Engineer: Which surface does this 68-residue minibinder cover on its target, ribosomal RNA large subunit methyltransferase H from Bdellovibrionales?

Target: MKMVLYYLQTKQEPWVEEAARQLEKKIARFIPFEVIALKSKSHSRAAAAEKKLAEEKKLLEVLNDGDFVILFDEKGKLSKGSKEFAQQVQKALESGKQRVVFVIGGPYGFTDAIRKKSRVMLSLSPLTMNHFVAKVASLEQLYRAFTILKNIPYHND

Starting binder: GKYEKLKEILKGAPPDSALAIALRAFFKYYDNTGASPEEKEERNNKEMEQAAQLAALAAIQDKKDRNQ

Structure prediction before any mutation:
Amino acid sequence: MKMVLYYLQTKQEPWVEEAARQLEKKIARFIPFEVIALKSKSHSRAAAAEKKLAEEKKLLEVLNDGDFVILFDEKGKLSKGSKEFAQQVQKALESGKQRVVFVIGGPYGFTDAIRKKSRVMLSLSPLTMNHFVAKVASLEQLYRAFTILKNIPYHND
Amino acid sequence: GKYEKLKEILKGAPPDSALAIALRAFFKYYDNTGASPEEKEERNNKEMEQAAQLAALAAIQDKKDRNQ
Repeated sequence: MKMVLYYLQTKQEPWVEEAARQLEKKIARFIPFEVIALKSKSHSRAAAAEKKLAEEKKLLEVLNDGDFVILFDEKGKLSKGSKEFAQQVQKALESGKQRVVFVIGGPYGFTDAIRKKSRVMLSLSPLTMNHFVAKVASLEQLYRAFTILKNIPYHND
Repeated sequence: GKYEKLKEILKGAPPDSALAIALRAFFKYYDNTGASPEEKEERNNKEMEQAAQLAALAAIQDKKDRNQ
């Protein structure tokens, strides 16, 4: 069992990259975990719809039937708190799937094809999130989830 | 201002928390720019907004967790 966070590559400030690297390392102590930047191919002047389809193509190349796919999307379900989010993570880890895969979408959102491949769509915040910090925010939520799961007095059964 | 508020938030955060990790990284890079004055001001404003948004998100999550 392993976890992956895919995000559509955007320019990130150095402090965002450093924070993400440190959080990735802390999560990796709980479970095999990688954060992977995806770069879609589209022209810089392409219409938003074309860019969205290029992102879809890249995502479909890396997702497979053995994945439990969770999408971070502002239109997803907003958890009531870190305990509820931790329960979603635990459910995914107990699913029997080979990977638990989180995806942060690009600025154009997800296509129906990508949503159809997902098991869960979640929102990280009730606020409109700046996509430059979405990576750090998602990693923070994941880290909180594992600290909660580690501290649960009874883990299975 | 936001800078001083973020410093207070960092001071009060557990040292190994994700918020503390992010804010320490922010302060390390915020004060160490070598760009032109105009580029530095624009970059600093953007980075401050990003850090403030992250701190606001963490505070919202902490409040939810206290009520849960």

Analyst: Its second and third helices lie across a largely helical face, including target W15 to K26 and V133 to R144, with loops around the edges. All structures and binding outcomes here are computed, not measured.

Engineer: Each step alters the incumbent, the best binder so far. What affinity change is expected for I21D?

Analyst: A large decrease. Binder I21 rests against target Q22, L23 and K26, while the aspartate variant has no reliable pose. A short, charged side chain probably cannot replace that nonpolar packing.

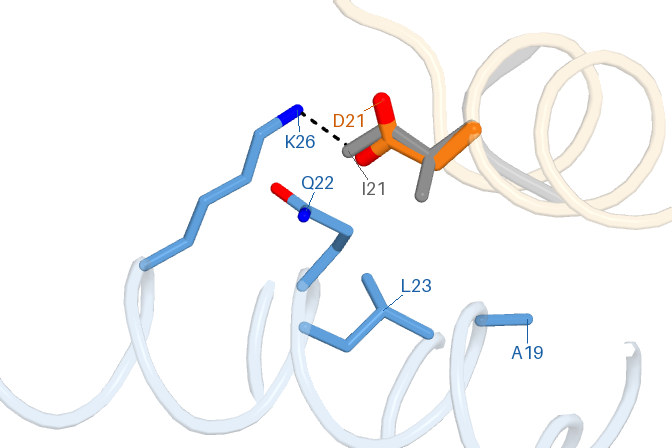
I21D beside target A19, Q22, L23 and K26, with the old side chain gray, the new one orange and target residues blue. Each close-up shows one of several predicted models, with close polar atoms joined by dashes; a bond that most other predictions lack is treated as absent in the text.

Engineer: Would swapping in L19A and Q53R be an upgrade?

Analyst: No, a predicted downgrade. Binder Q53 hydrogen-bonds to the backbone of target T128 and N130, while binder L19 has no steady target contact. The variant cannot be placed confidently. Arginine may fit that backbone poorly, or alanine may weaken the binder's fold.

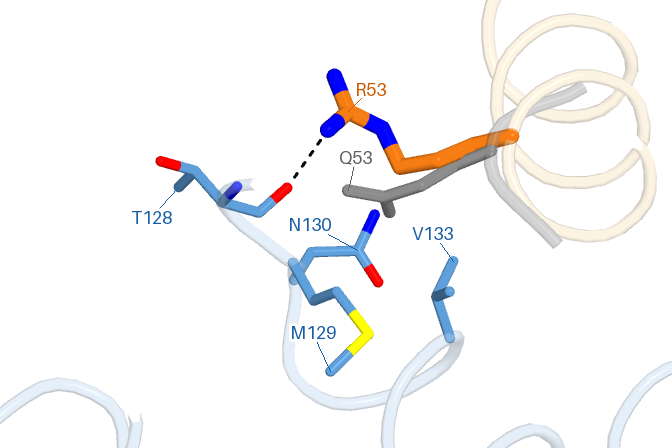
Q53R with target T128, M129, N130 and V133.

Engineer: Following D62S, how does the binder compare with the incumbent?

Analyst: It is predicted to bind worse. Binder D62, on the third helix, forms a salt bridge with target R144. Serine holds no lasting contact, so losing the charge pair is the likely cost.

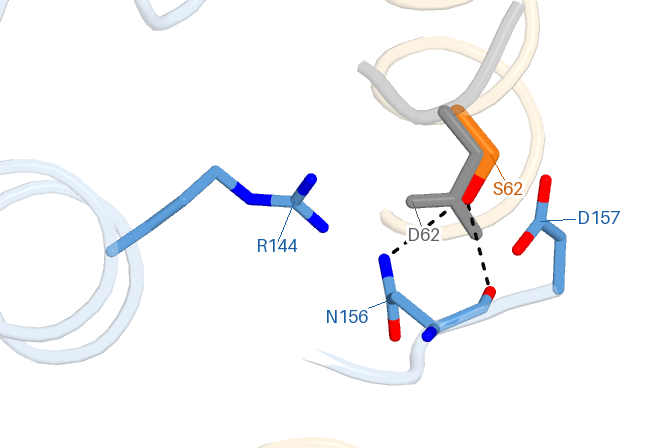
D62S with target R144, N156 and D157.

Engineer: Where does A18R land?

Analyst: Far below the incumbent in predicted binding, with no dependable pose. Binder A18, on the second helix, tucks against target L23 and E140. Arginine could in principle pair with that glutamate, but there seems to be too little room.

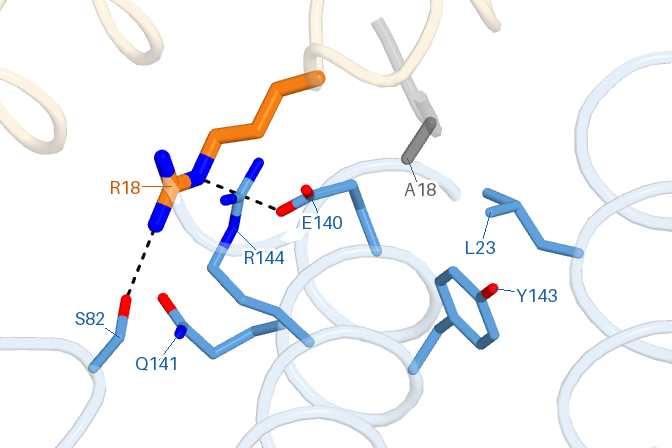
A18R with target L23, S82, E140, Q141, Y143 and R144.

Engineer: Would Q50I with K64A make a poorer binder?

Analyst: No, a better one by prediction, and it becomes the incumbent. Binder position 50 goes from touching target W15 and V133 to W15 and F132, aromatic neighbours that should suit isoleucine. Alanine at 64 gives up lysine's hydrogen bond to the backbone of target S79. The gain plausibly comes from isoleucine, but neither substitution is seen alone.

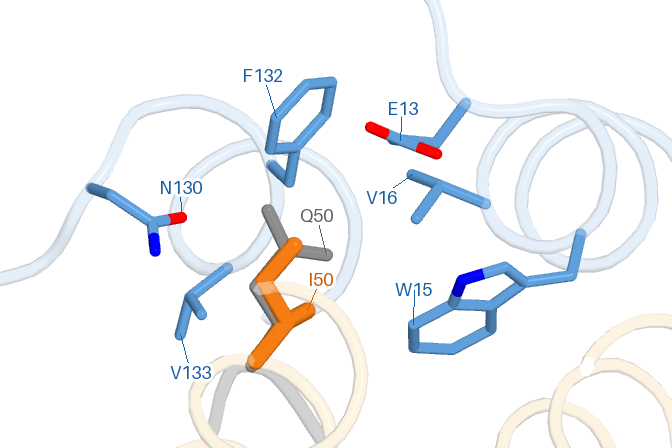
Q50I with target E13, W15, V16, N130, F132 and V133.

Engineer: What change is expected from S17Y with L54F?

Analyst: A large drop in predicted affinity. Binder S17, in a loop, only grazes target Y154, while binder L54 nestles among target W15, V133 and V136. No convincing complex emerges with the two rings, and either could be crowding the interface.

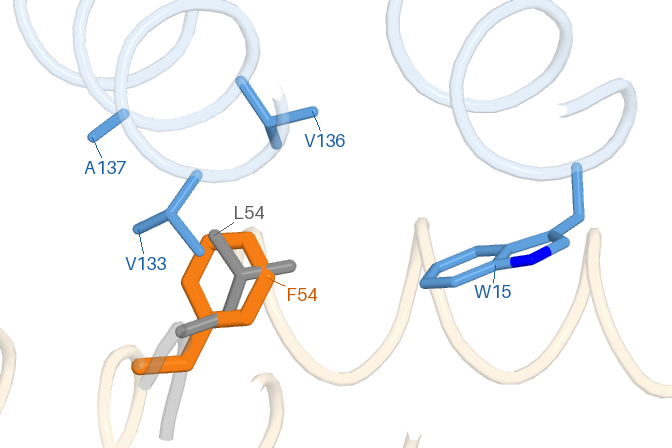
L54F with target W15, V133, V136 and A137.

Engineer: Suppose someone swaps in E47M. Is that an upgrade?

Analyst: Yes, a predicted upgrade, and it is carried forward. Binder E47 lies against target W15 but also near the like charge of target E13. Methionine keeps the tryptophan contact and presumably relieves the repulsion. Contacts along the binder's second helix shift too, with the A18 backbone gaining a hydrogen bond to target E140.

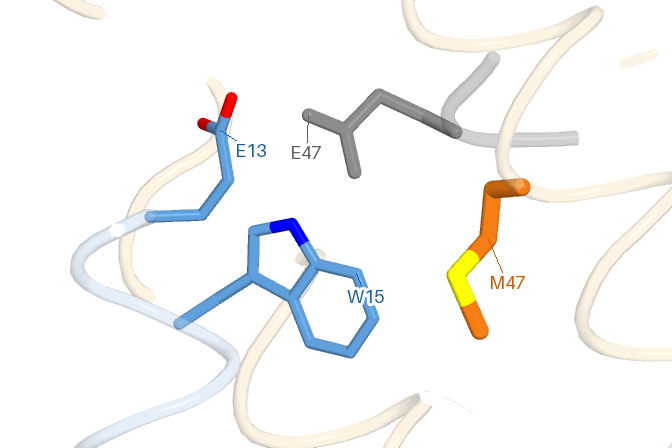
E47M with target E13 and W15.

Engineer: How does the binder compare after L57A and Q61S?

Analyst: Modelled binding is worse. Binder L57 covers target L127 and M129, which alanine hardly reaches. Serine at 61 keeps glutamine's hydrogen bonds to target S82 and Q141 and adds one to R144. That makes lost hydrophobic packing the likelier cause, though the pairing leaves it unproven.

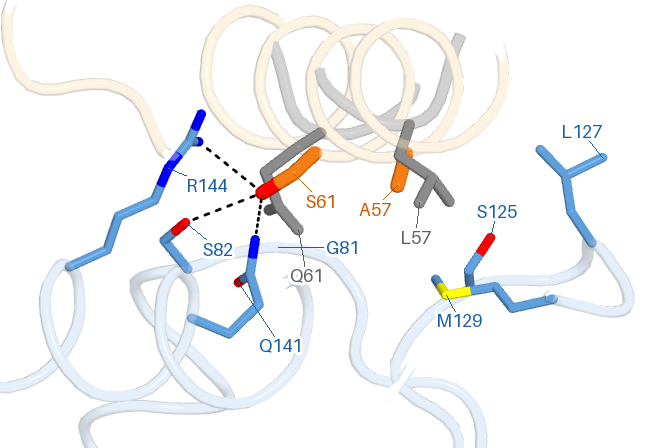
L57A and Q61S with target G81, S82, S125, L127, M129, Q141 and R144.

Engineer: Where does F26I land?

Analyst: Below the incumbent, as computed. Isoleucine actually meets target W15 more fully than binder F26 does. However, binder M47 loses that tryptophan and binder A18 loses its hydrogen bond to target E140, so the phenylalanine may help hold the binder's helices in position.

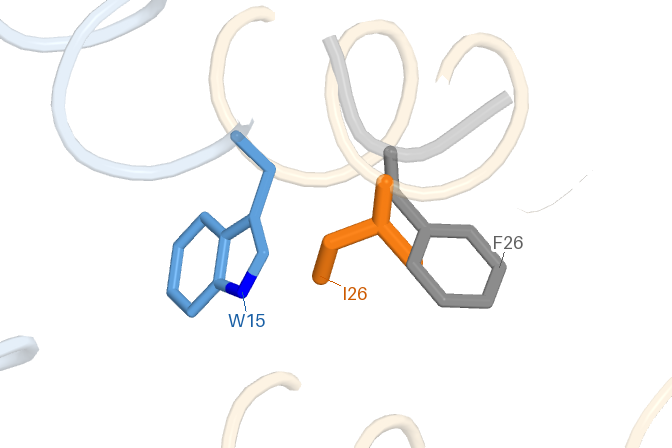
F26I with target W15.

Engineer: Would A18Y with A64Y make a poorer binder?

Analyst: Yes, a poorer one in the predictions. Tyrosine at 18 reaches target V136 and A137 but loses the backbone hydrogen bond to E140. Tyrosine at 64 leans on target K80 and G81, while binder Q61 loses its bond to target S82. Added bulk at either site may displace polar contacts.

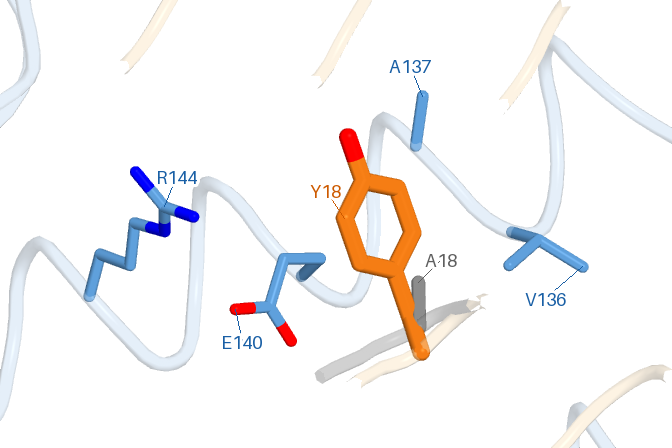
A18Y with target V136, A137, E140 and R144.

Engineer: What affinity change is expected for N45D with Q53E?

Analyst: None to speak of, so the incumbent stays. Binder position 45 makes no steady target contact either way. Glutamate at 53 keeps glutamine's contact with target V133 and adds a hydrogen bond to the N130 backbone, with no evident net benefit.

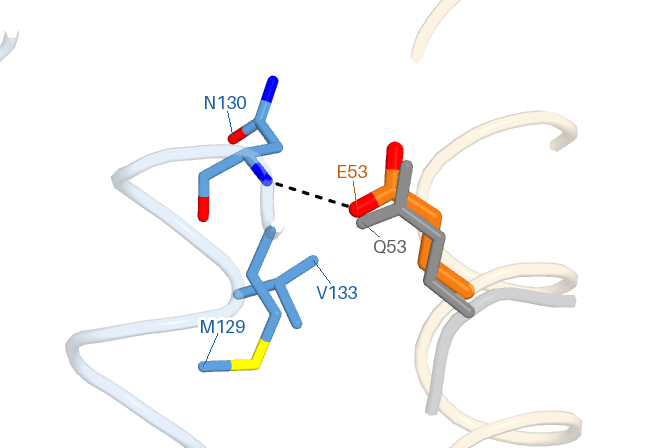
Q53E with target M129, N130 and V133.

Engineer: Would K46L be an upgrade?

Analyst: Yes, the predictions favor it, making it the new incumbent. Binder K46, on the third helix, has no stable partner on the target, whereas leucine settles against target E13, W15 and F132. It probably extends the nonpolar cover over those rings. Binder E49 also gains a hydrogen bond to target N130.

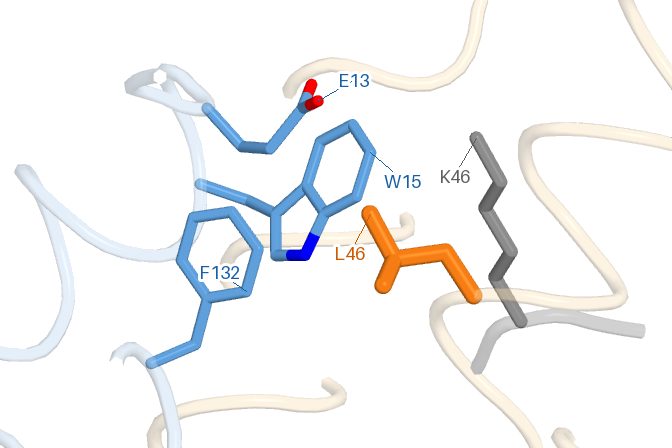
K46L with target E13, W15 and F132.

Engineer: Following A18V and A56Y, how does the binder compare?

Analyst: It is expected to bind worse. Valine at 18 adds contact with target V136 but loses the backbone bond to E140. Tyrosine at 56 reaches target P126 and L127, while binder I60 loses L127. Either could be responsible, though every enlargement of binder A18 so far fits the idea of a cramped site.

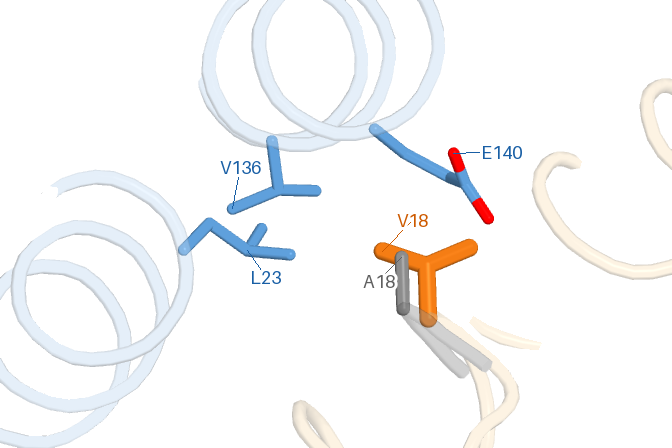
A18V with target L23, V136 and E140.

Engineer: Where does I50L with I60M land?

Analyst: Below the incumbent in modelled binding. Leucine at 50 trades target F132 for W15 and V136, and methionine at 60 keeps target P126 but drops L127. Binder E49 and Q53 both lose hydrogen bonds to target N130. Side-chain shape appears to matter at one or both sites, since all these residues are hydrophobic.

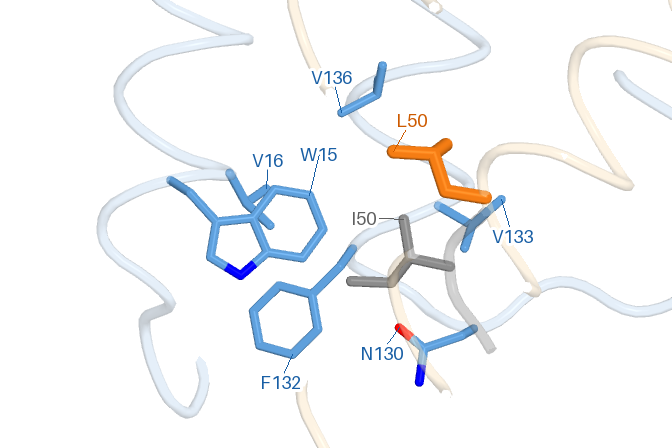
I50L with target W15, V16, N130, F132, V133 and V136.

Engineer: Would L57I make a poorer binder?

Analyst: No, it is predicted to be about as good, and the incumbent stands. Both side chains sit against target S125 and M129, so this spot seems to tolerate either branching pattern.

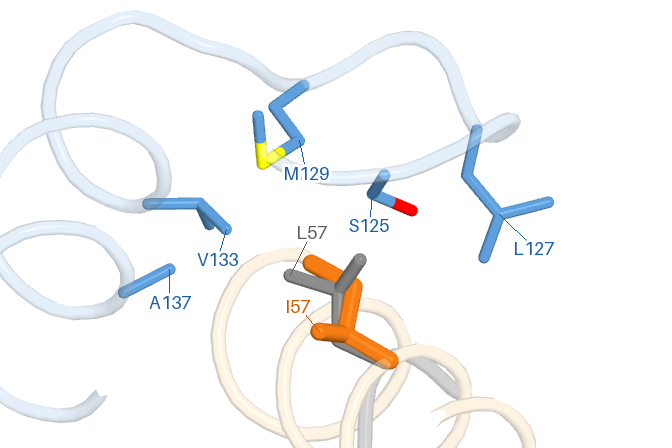
L57I with target S125, L127, M129, V133 and A137.

Engineer: What affinity change is expected for I21L with Y29R?

Analyst: A decrease. Leucine at 21 retains isoleucine's contacts with target A19, Q22 and L23. Arginine at 29 still touches target P14 and W15 but loses E18, as does binder K28, which had a salt bridge there. Losing the tyrosine ring may be the cost, although the two substitutions cannot be separated.

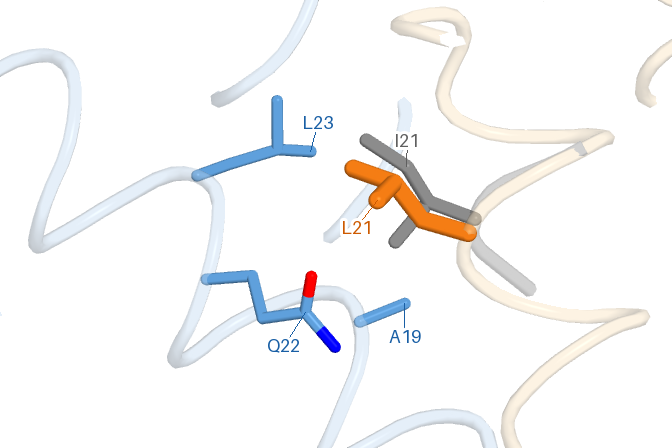
I21L with target A19, Q22 and L23.

Engineer: Suppose someone swaps in A22L and R43Y. Is that an upgrade?

Analyst: Yes, a computed upgrade, and both are kept. Binder A22 only brushes target W15 and A19, whereas leucine fills in against those and V16. Tyrosine at 43 lies against target W15, which arginine scarcely meets. Together they probably bury the tryptophan further. Binder P14 and D16 also pick up target H155 and Y154, respectively, while binder D65 loses its salt bridge to target R144.

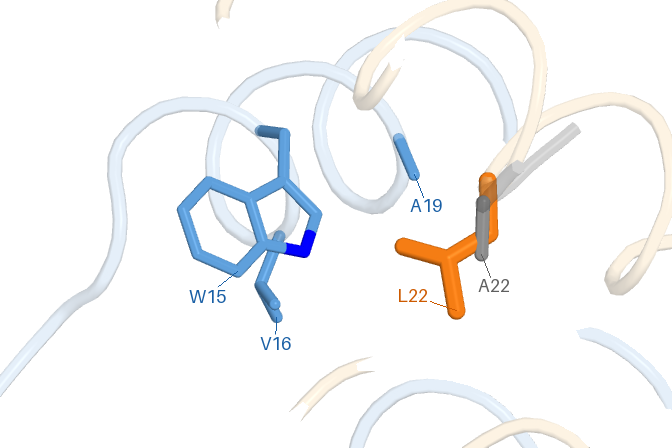
A22L with target W15, V16 and A19.

Engineer: How does D62S compare with this incumbent?

Analyst: It is predicted to bind comparably and is not adopted. Binder D62 now hydrogen-bonds to target N156, which serine only skims. The earlier penalty came when D62 paired with target R144, so the cost of a substitution seems to depend on the contact it currently removes.

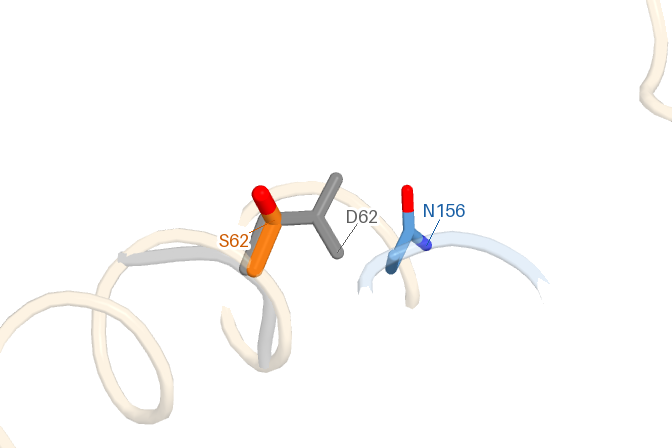
D62S with target N156.

Engineer: Which design comes out best overall?

Analyst: The one carrying A22L, R43Y, K46L, E47M, Q50I and K64A. Its predicted binding is far better than the start's, with a confidently modelled interface.

Final binder: GKYEKLKEILKGAPPDSALAILLRAFFKYYDNTGASPEEKEEYNNLMMEIAAQLAALAAIQDKADRNQ

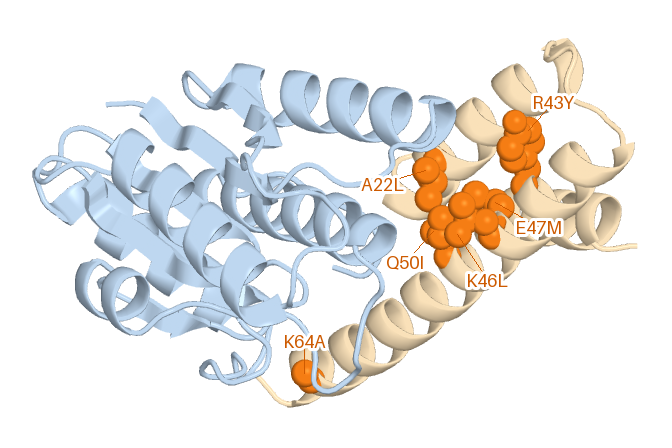
The final complex, with the target pale blue, the binder pale orange and the changed side chains as orange spheres.

Engineer: What does this target want from a binder?

Analyst: Above all, the predictions favor nonpolar cover around target W15 and F132, supplied by binder L22, F26, Y29, Y43, L46, M47 and I50. They also favor aliphatic side chains at binder 21, 54 and 57, and a small alanine at 18 beside target E140. Polar binder residues line the edges, with E49 and Q53 bonding to target N130, and Q61 and D65 to target S82.

They disfavor aspartate at binder 21, a negative charge at 47 near target E13, and removing a salt bridge to target R144 without compensation. Enlarging binder 18 also fares poorly, though only arginine is seen alone. Paired substitutions give weaker warnings against a ring at 54, alanine at 57 and arginine at 29 or 53.